# Nanobody variants against a Bacillus peptide ABC transporter substrate-binding protein

The target is a Bacillus peptide ABC transporter substrate-binding protein, or possibly one domain of it: MEFLMTEKQKQFYWKKKRLVELKLQGLTHKQVREQLNEELREKGIKEVSLSYVKVYWHQFNKQQNG

The starting binder is a nanobody (VHH): ELQLVESGGGLVQAGGSLTVSCAASGFTFRTSAMGWSRQAPGKERELVAMISRSGFTMYADTVEGRFTISRDNAKNTLYLQMNSLKPEDTAMYYCVANTQSGSSPDAESSTYWGQGTQVTVSG

The two are predicted to dock like this:
């Protein structure tokens, strides 16, 4: 699967995974946004909003297996 | 009273397998996000596996393809099946739970940790 992923697909999965990692470490939504954006800037990737963090954390918690 | 109790750690040879478990109580297990974190001597903590309330899983790149996280909501138990173990997997393994007081986007959440179970992989 990952062998066939585009760079954009890899960035999408990394971002979502990193968001969940930070939440499970105990960070607030604001702290997650700040830390994730710092890492995204280092990678040259577009930053995310606070709403992005809230929506994807909610989605992860509600996500159904496929 | 919220409790997370890990078990199943021990000594195993490189290339071997081991399953660790986490028994949870004092919170609504089936609606909490869960995970396994590990800390090796002289290293920072690493979240190696994560699972959503509905069973969607994510893994750190260092364990992808070798570790499997799972949950049994009827037993309030979280599992980590570890295969193809390496000496580098030697660490204290902690159960992690993230709970929320409500469903509001603004609701605060709390992360709780167990006391850990030691996994030692000898070469």

The site on the target is mostly helical. One stretch offers Val20 and Leu24 among the charged Lys17, Glu21 and Lys23. Another carries Lys54, the aromatic Trp57 and Phe60, and Asn61, then ends in a polar loop from Gln63 to Asn65. The binder meets this surface mainly with CDR2 and CDR3.

Residues are numbered sequentially along each chain, not by an antibody scheme. All structures and outcomes here are computed, and none is measured. Each trial mutates the best design so far, called the reference, and is compared with it.

## Trial 1: F56L

Binder Phe56, in CDR2, rests against target Phe60 and Gln63, and its backbone hydrogen-bonds to target Asn65. With leucine here the design is inferior by the score, so the starting nanobody remains the reference.

Leu56 keeps only the contact with target Phe60. Hydrogen bonds from binder Gly55 to target Asn65 and from binder Gln100 to target Trp57 also disappear. A flat ring probably spans the target's helix and terminal loop better than a smaller aliphatic side chain.

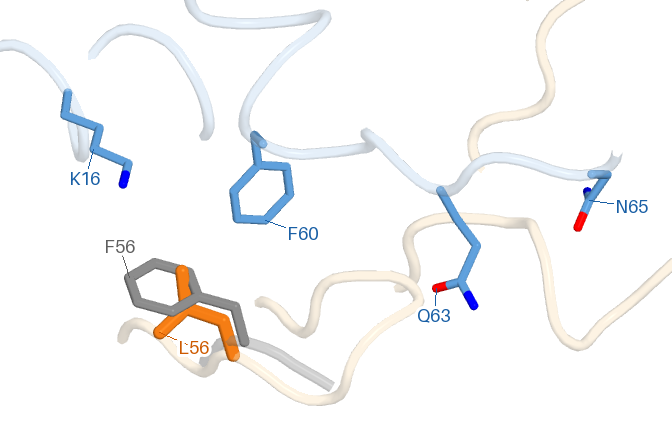
F56L, with the old side chain in gray, the new one in orange, and target Lys16, Phe60, Gln63 and Asn65 in blue. The close-ups each come from a single predicted structure, whose polar contacts are dashed; only those that persist from model to model count as bonds in the text.

## Trial 2: M58Q

Glutamine replaces CDR2 Met58, which lies across target Lys16, Lys17, Val20 and Phe60. The variant is inferior by the score and is dropped.

Gln58 reaches the same residues except target Lys16, and binder Gly55 loses its backbone hydrogen bond to target Asn65. The likely cost is placing a polar amide against valine and phenylalanine side chains, which offer it no hydrogen bonds.

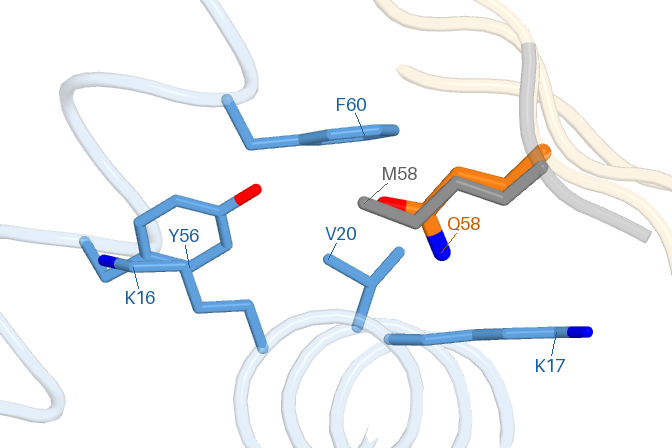
M58Q among target Lys16, Lys17, Val20, Tyr56 and Phe60.

## Trial 3: R30S and S109D

Arg30 in CDR1 has no lasting contact with the target, while Ser109 in CDR3 hydrogen-bonds to target Lys23. The double mutant is superior by the score and becomes the reference.

Asp109 forms a salt bridge with target Lys23 and a hydrogen bond to target Trp57, whereas Ser30 still has no steady partner. Binder Val96 gains packing against target Leu24, and binder Gly55 and Gln100 lose their hydrogen bonds to the target. The new charge pair is a plausible explanation, but the two mutations are not tested separately.

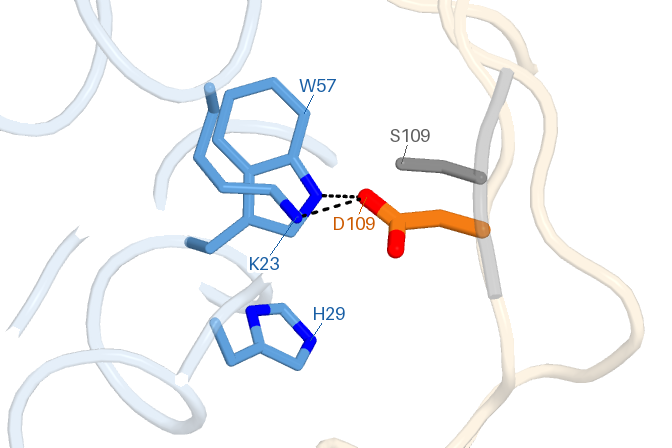
S109D beside target Lys23, His29 and Trp57.

## Trial 4: F56I

Binder Phe56, still lying against target Phe60 and Gln63, is changed to isoleucine. By the score this is inferior, and phenylalanine stays.

Ile56 only grazes target Phe60 and no longer reaches Gln63. Both aliphatic replacements thus give up contact with the target's loop, suggesting that the position needs the ring's reach as well as its hydrophobicity.

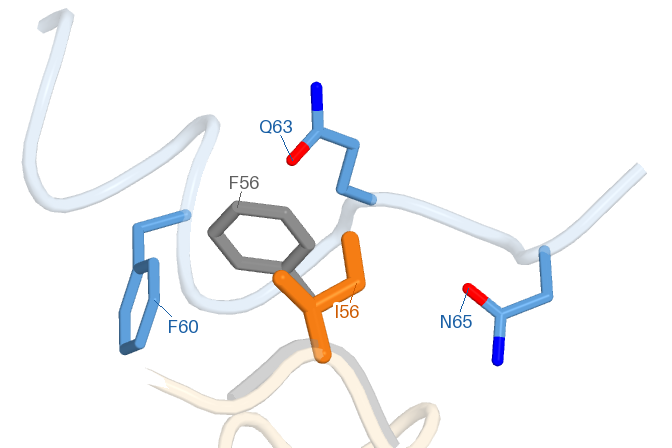
F56I with target Phe60, Gln63 and Asn65.

## Trial 5: M50L

Met50 in CDR2 covers target Val20, Glu21 and Leu24. The leucine variant is far inferior by the score, leaving the reference unchanged.

Leu50 still meets target Val20 and Leu24 but trades Glu21 for Phe60, and binder Met58 loses touch with target Val20. Although the two side chains are similar in size, leucine's branch may disturb a close fit that unbranched, flexible methionine allows.

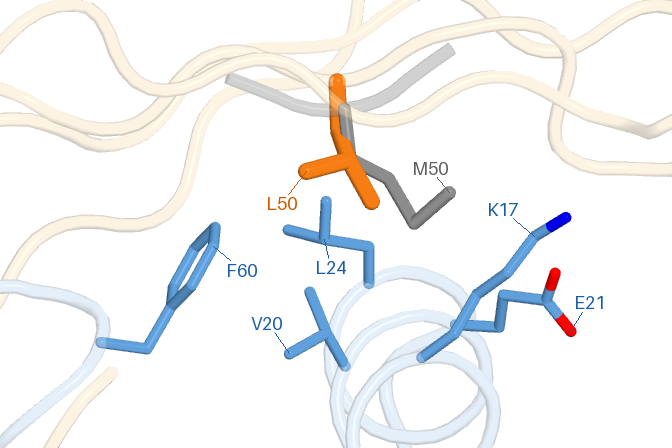
M50L surrounded by target Lys17, Val20, Glu21, Leu24 and Phe60.

## Trial 6: R53I

Arg53 in CDR2 leans on target Asn61, with its positive charge near that of target Lys62. Isoleucine comes out about level by the score and is not adopted.

Ile53 keeps that packing and adds a backbone-to-backbone hydrogen bond with target Asn61. Binder Ser52 now touches that residue too, and binder Ser52 and Ser54 bond to the backbones of target Phe60 and Lys62, respectively. Binder Asp109 loses its hydrogen bond to target Trp57. The contacts do not explain why these gains, with the like charge removed, bring no benefit.

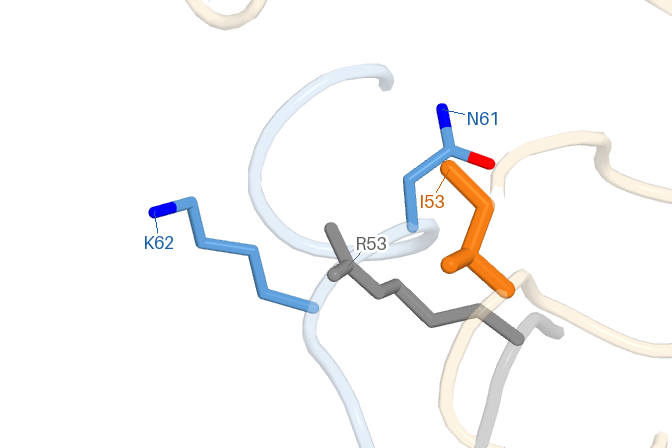
R53I next to target Asn61 and Lys62.

## Trial 7: Y59F and T111I

Tyr59 in CDR2 bonds through its backbone to target Lys17. Thr111 in CDR3 hydrogen-bonds to the backbone of target Lys23 and sits against target Leu24 and Gly26. Together the mutations are far inferior by the score, and neither is kept.

Phe59 retains the backbone bond. Ile111 has no hydroxyl to offer and only brushes target Lys23, Leu24 and Trp57, while binder Phe56 loses contact with target Gln63. Losing the threonine's polar anchor is the likelier cause, though Y59F may contribute.

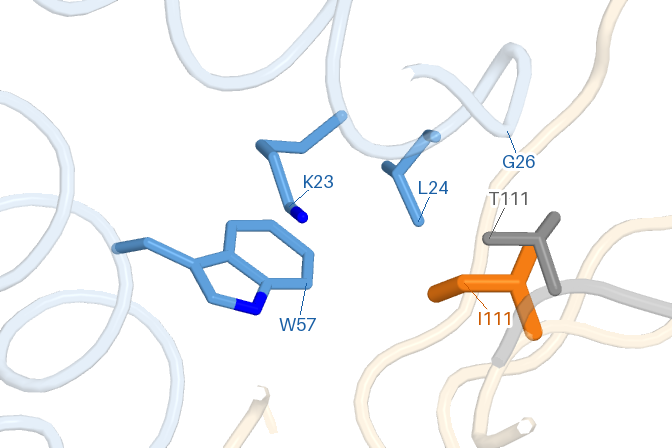
T111I with target Lys23, Leu24, Gly26 and Trp57.

## Trial 8: A33Y

The methyl group of CDR1 Ala33 sits against target Trp57. Tyrosine in its place is far inferior by the score and is discarded.

The variant cannot be placed reliably on the target, so its contacts are unknown. There is probably too little room here for a large aromatic ring.

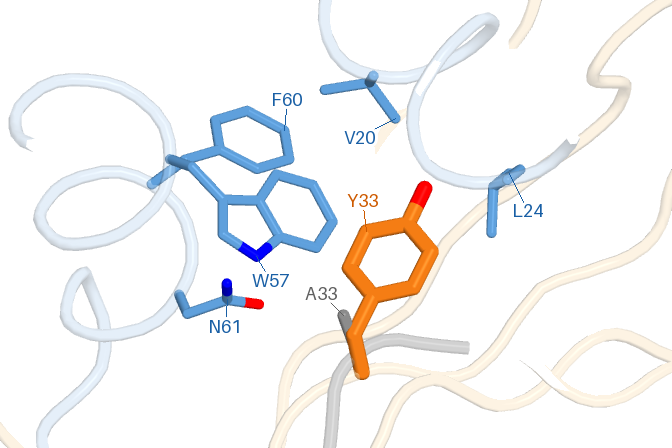
A33Y shown with target Val20, Leu24, Trp57, Phe60 and Asn61.

## Trial 9: S52N and N98Y

Ser52 in CDR2 contacts target Phe60, and Asn98 in CDR3 contacts target Trp57. By the score the pair of mutations is far inferior, so the reference stands.

No dependable binding arrangement emerges. Both mutations enlarge a residue facing a target aromatic ring, which makes crowding plausible, but neither can be blamed alone.

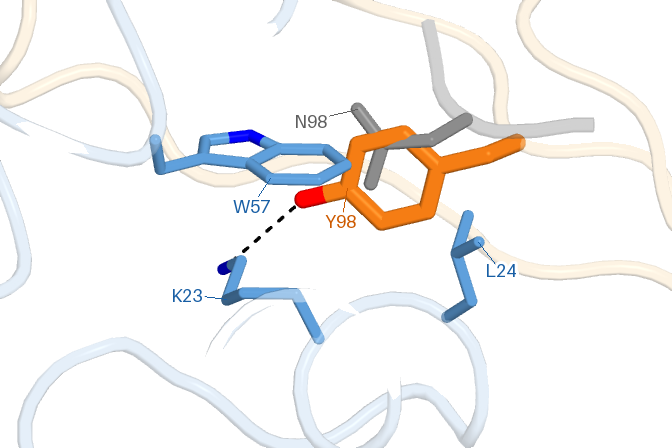
N98Y shown with target Lys23, Leu24 and Trp57.

## Trial 10: V96L and P105L

Both positions are in CDR3, where Val96 touches target Leu24 and Pro105 lies against target Lys54 and His58. The two leucines leave the score essentially unchanged and are not carried forward.

Leu96 makes only glancing contact with target Leu24, while Leu105 adds target Val55 to proline's partners. Binder Asp109 loses its bond to target Trp57, and binder Thr111 its packing against target Gly26. Gains and losses may cancel, or each may matter little.

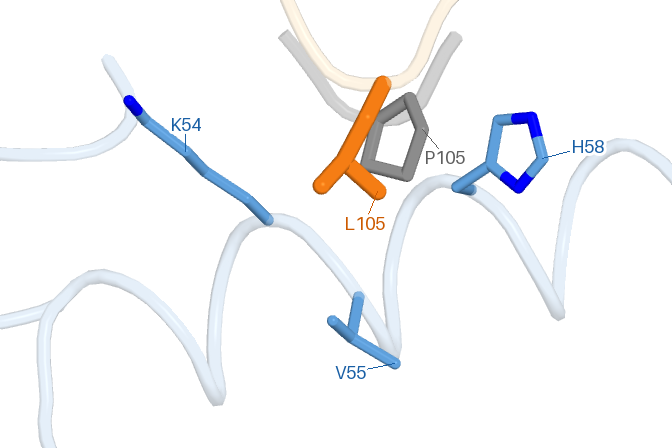
P105L beside target Lys54, Val55 and His58.

## Trial 11: S54N

Ser54 in CDR2 only just reaches target Lys62 and Gln63. Asparagine is superior by the score, and this variant is the new reference.

Asn54 hydrogen-bonds to the backbone of target Lys62 and packs against that residue and target Gln64. Target Asn61 gains packing from binder Ser52 and a backbone-to-backbone bond with binder Arg53, although binder Leu47 loses contact with target Glu21. The longer polar side chain probably helps by reaching backbone groups left exposed where the target's helix ends.

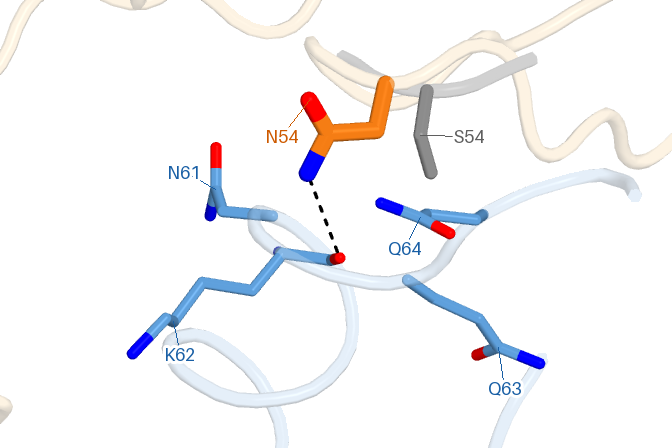
S54N with target Asn61, Lys62, Gln63 and Gln64.

## Trial 12: A33P

Binder Ala33, resting against target Trp57, is changed to proline. The result is superior by the score and takes over as the reference.

Pro33 touches both Trp57 and Asn61 on the target, and the backbones of binder Thr31 and Arg53 gain hydrogen bonds to that asparagine. Unlike tyrosine, the compact proline ring seems to fit the available space. It may also steady CDR1 by restricting its backbone.

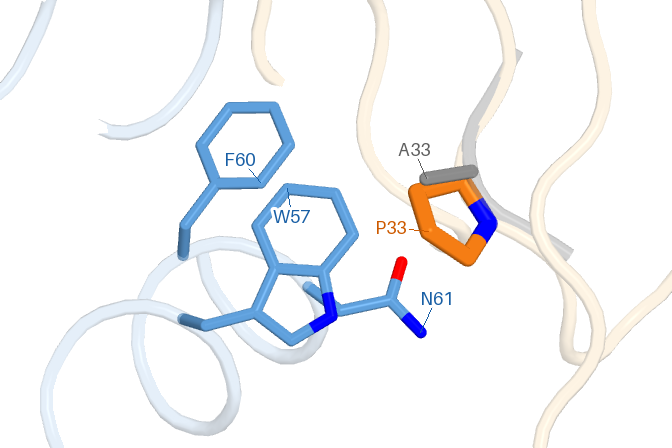
A33P beside target Trp57, Phe60 and Asn61.

## Trial 13: R53Q

Binder Arg53 now packs against target Asn61 and holds it through backbone hydrogen bonds. Glutamine roughly ties with it by the score, so arginine is retained.

Gln53 preserves those contacts and adds a side-chain hydrogen bond to target Asn61. Since isoleucine is also tolerated in trial 6, the backbone probably matters more here than the identity of the side chain.

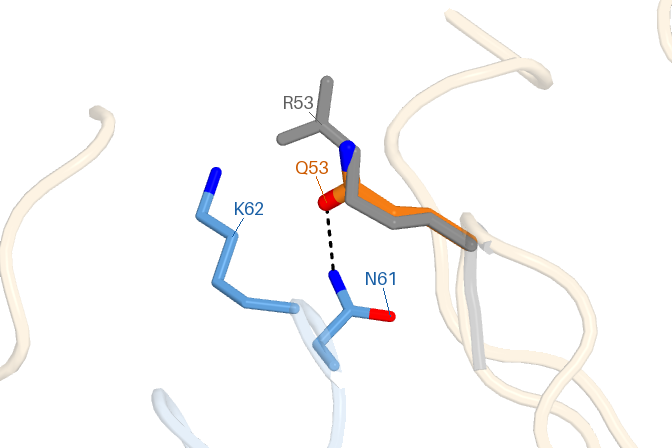
R53Q next to target Asn61 and Lys62.

## Trial 14: V96M

Methionine replaces binder Val96, whose partner is target Leu24. This mutation is inferior by the score and is set aside.

Met96 still meets target Leu24. Binder Thr111 gains a hydrogen bond to that residue's backbone, but both Thr111 and framework Trp113 lose their packing against target Gly26. The longer side chain may nudge these neighbours out of position.

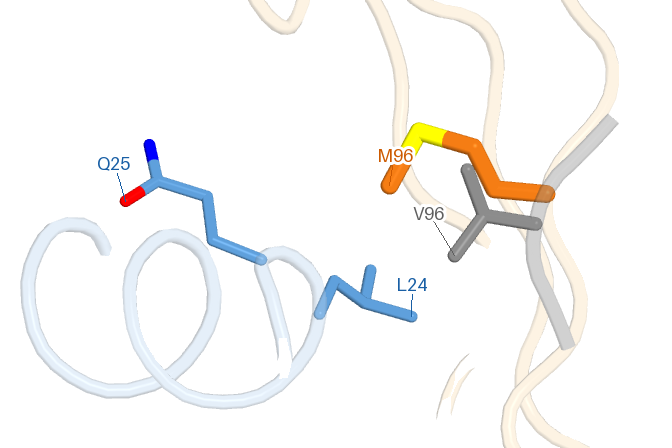
V96M with target Leu24 and Gln25.

## Trial 15: I51N and D109S

Ile51 in CDR2 has only marginal contact with target Phe60. Binder Asp109 makes the salt bridge to target Lys23 and the hydrogen bond to target Trp57. Changing both gives a design far inferior by the score, and the reference holds.

The modelled complex is too uncertain to assign contacts. Serine removes the charge that pairs with the lysine, and asparagine replaces a hydrophobic residue that usually supports the nanobody's own fold. Either or both could account for the drop.

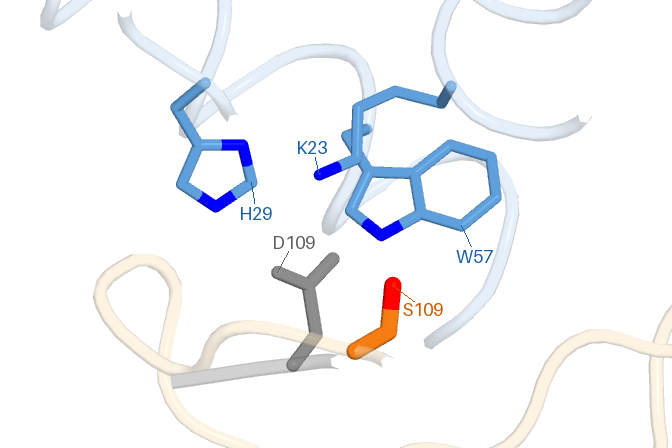
D109S shown with target Lys23, His29 and Trp57.

## Trial 16: S52T

Binder Ser52 nestles against target Phe60 and Asn61 and hydrogen-bonds to the backbone of target Gln63. Threonine is far inferior by the score, so serine stays.

Thr52 keeps all these contacts. Binder Met50 shifts from target Glu21 to Phe60, binder Phe56 gains contact with target Asn65, and binder Asp109 loses its bond to target Trp57. The added methyl may strain a tight spot, but the contacts do not explain so large a drop.

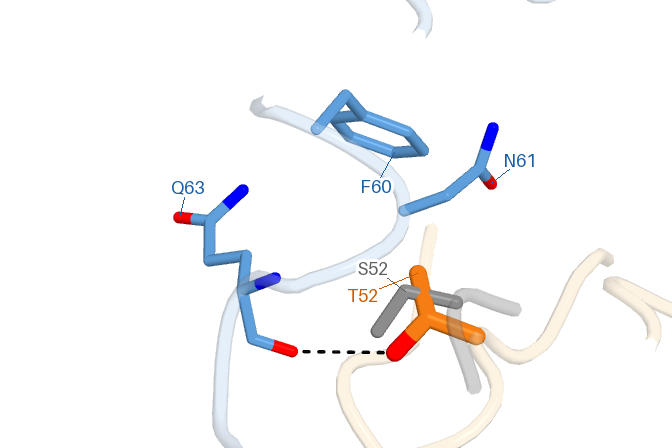
S52T among target Phe60, Asn61 and Gln63.

## The resulting design

The best design is the reference set in trial 12, which carries R30S, A33P, S54N and S109D. It is far superior to the starting nanobody by the score, and its interface is predicted with confidence.

Its sequence is: ELQLVESGGGLVQAGGSLTVSCAASGFTFSTSPMGWSRQAPGKERELVAMISRNGFTMYADTVEGRFTISRDNAKNTLYLQMNSLKPEDTAMYYCVANTQSGSSPDAEDSTYWGQGTQVTVSG

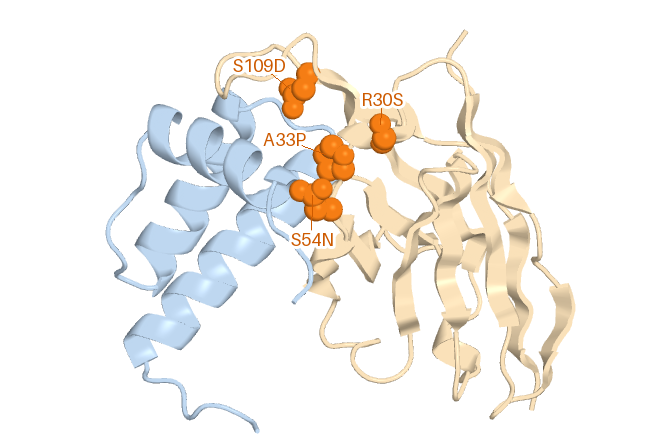
The whole final complex, with the target in pale blue, the binder in pale orange, and side chains that differ from the start as orange spheres.

## What this target wants from a binder

The predictions favor a closely fitted hydrophobic centre. Flexible methionines at binder positions 50 and 58 cover the target's Val20, Leu24 and Phe60 patch, and an aromatic ring at 56 extends from target Phe60 to the terminal loop. Compact residues suit the neighbouring positions: proline at 33, serine at 52 and valine at 96.

Around that centre, the favored design matches charges and backbone groups. Binder Asp109 pairs with target Lys23, while binder Asp61 and Asp106, neither of them varied, pair with target Lys17 and Lys54. Binder Asn54 and Thr111 hydrogen-bond to the target's backbone. Position 53 accepts charged, polar or aliphatic side chains about equally.

The predictions argue against leucine or isoleucine at binder position 56, leucine at 50, glutamine at 58 and methionine at 96, and against a large ring at 33 or even an extra methyl at 52. It also seems prudent to keep the acid at 109, the hydroxyl at 111 and a modest side chain at 98, although that evidence comes only from paired mutations.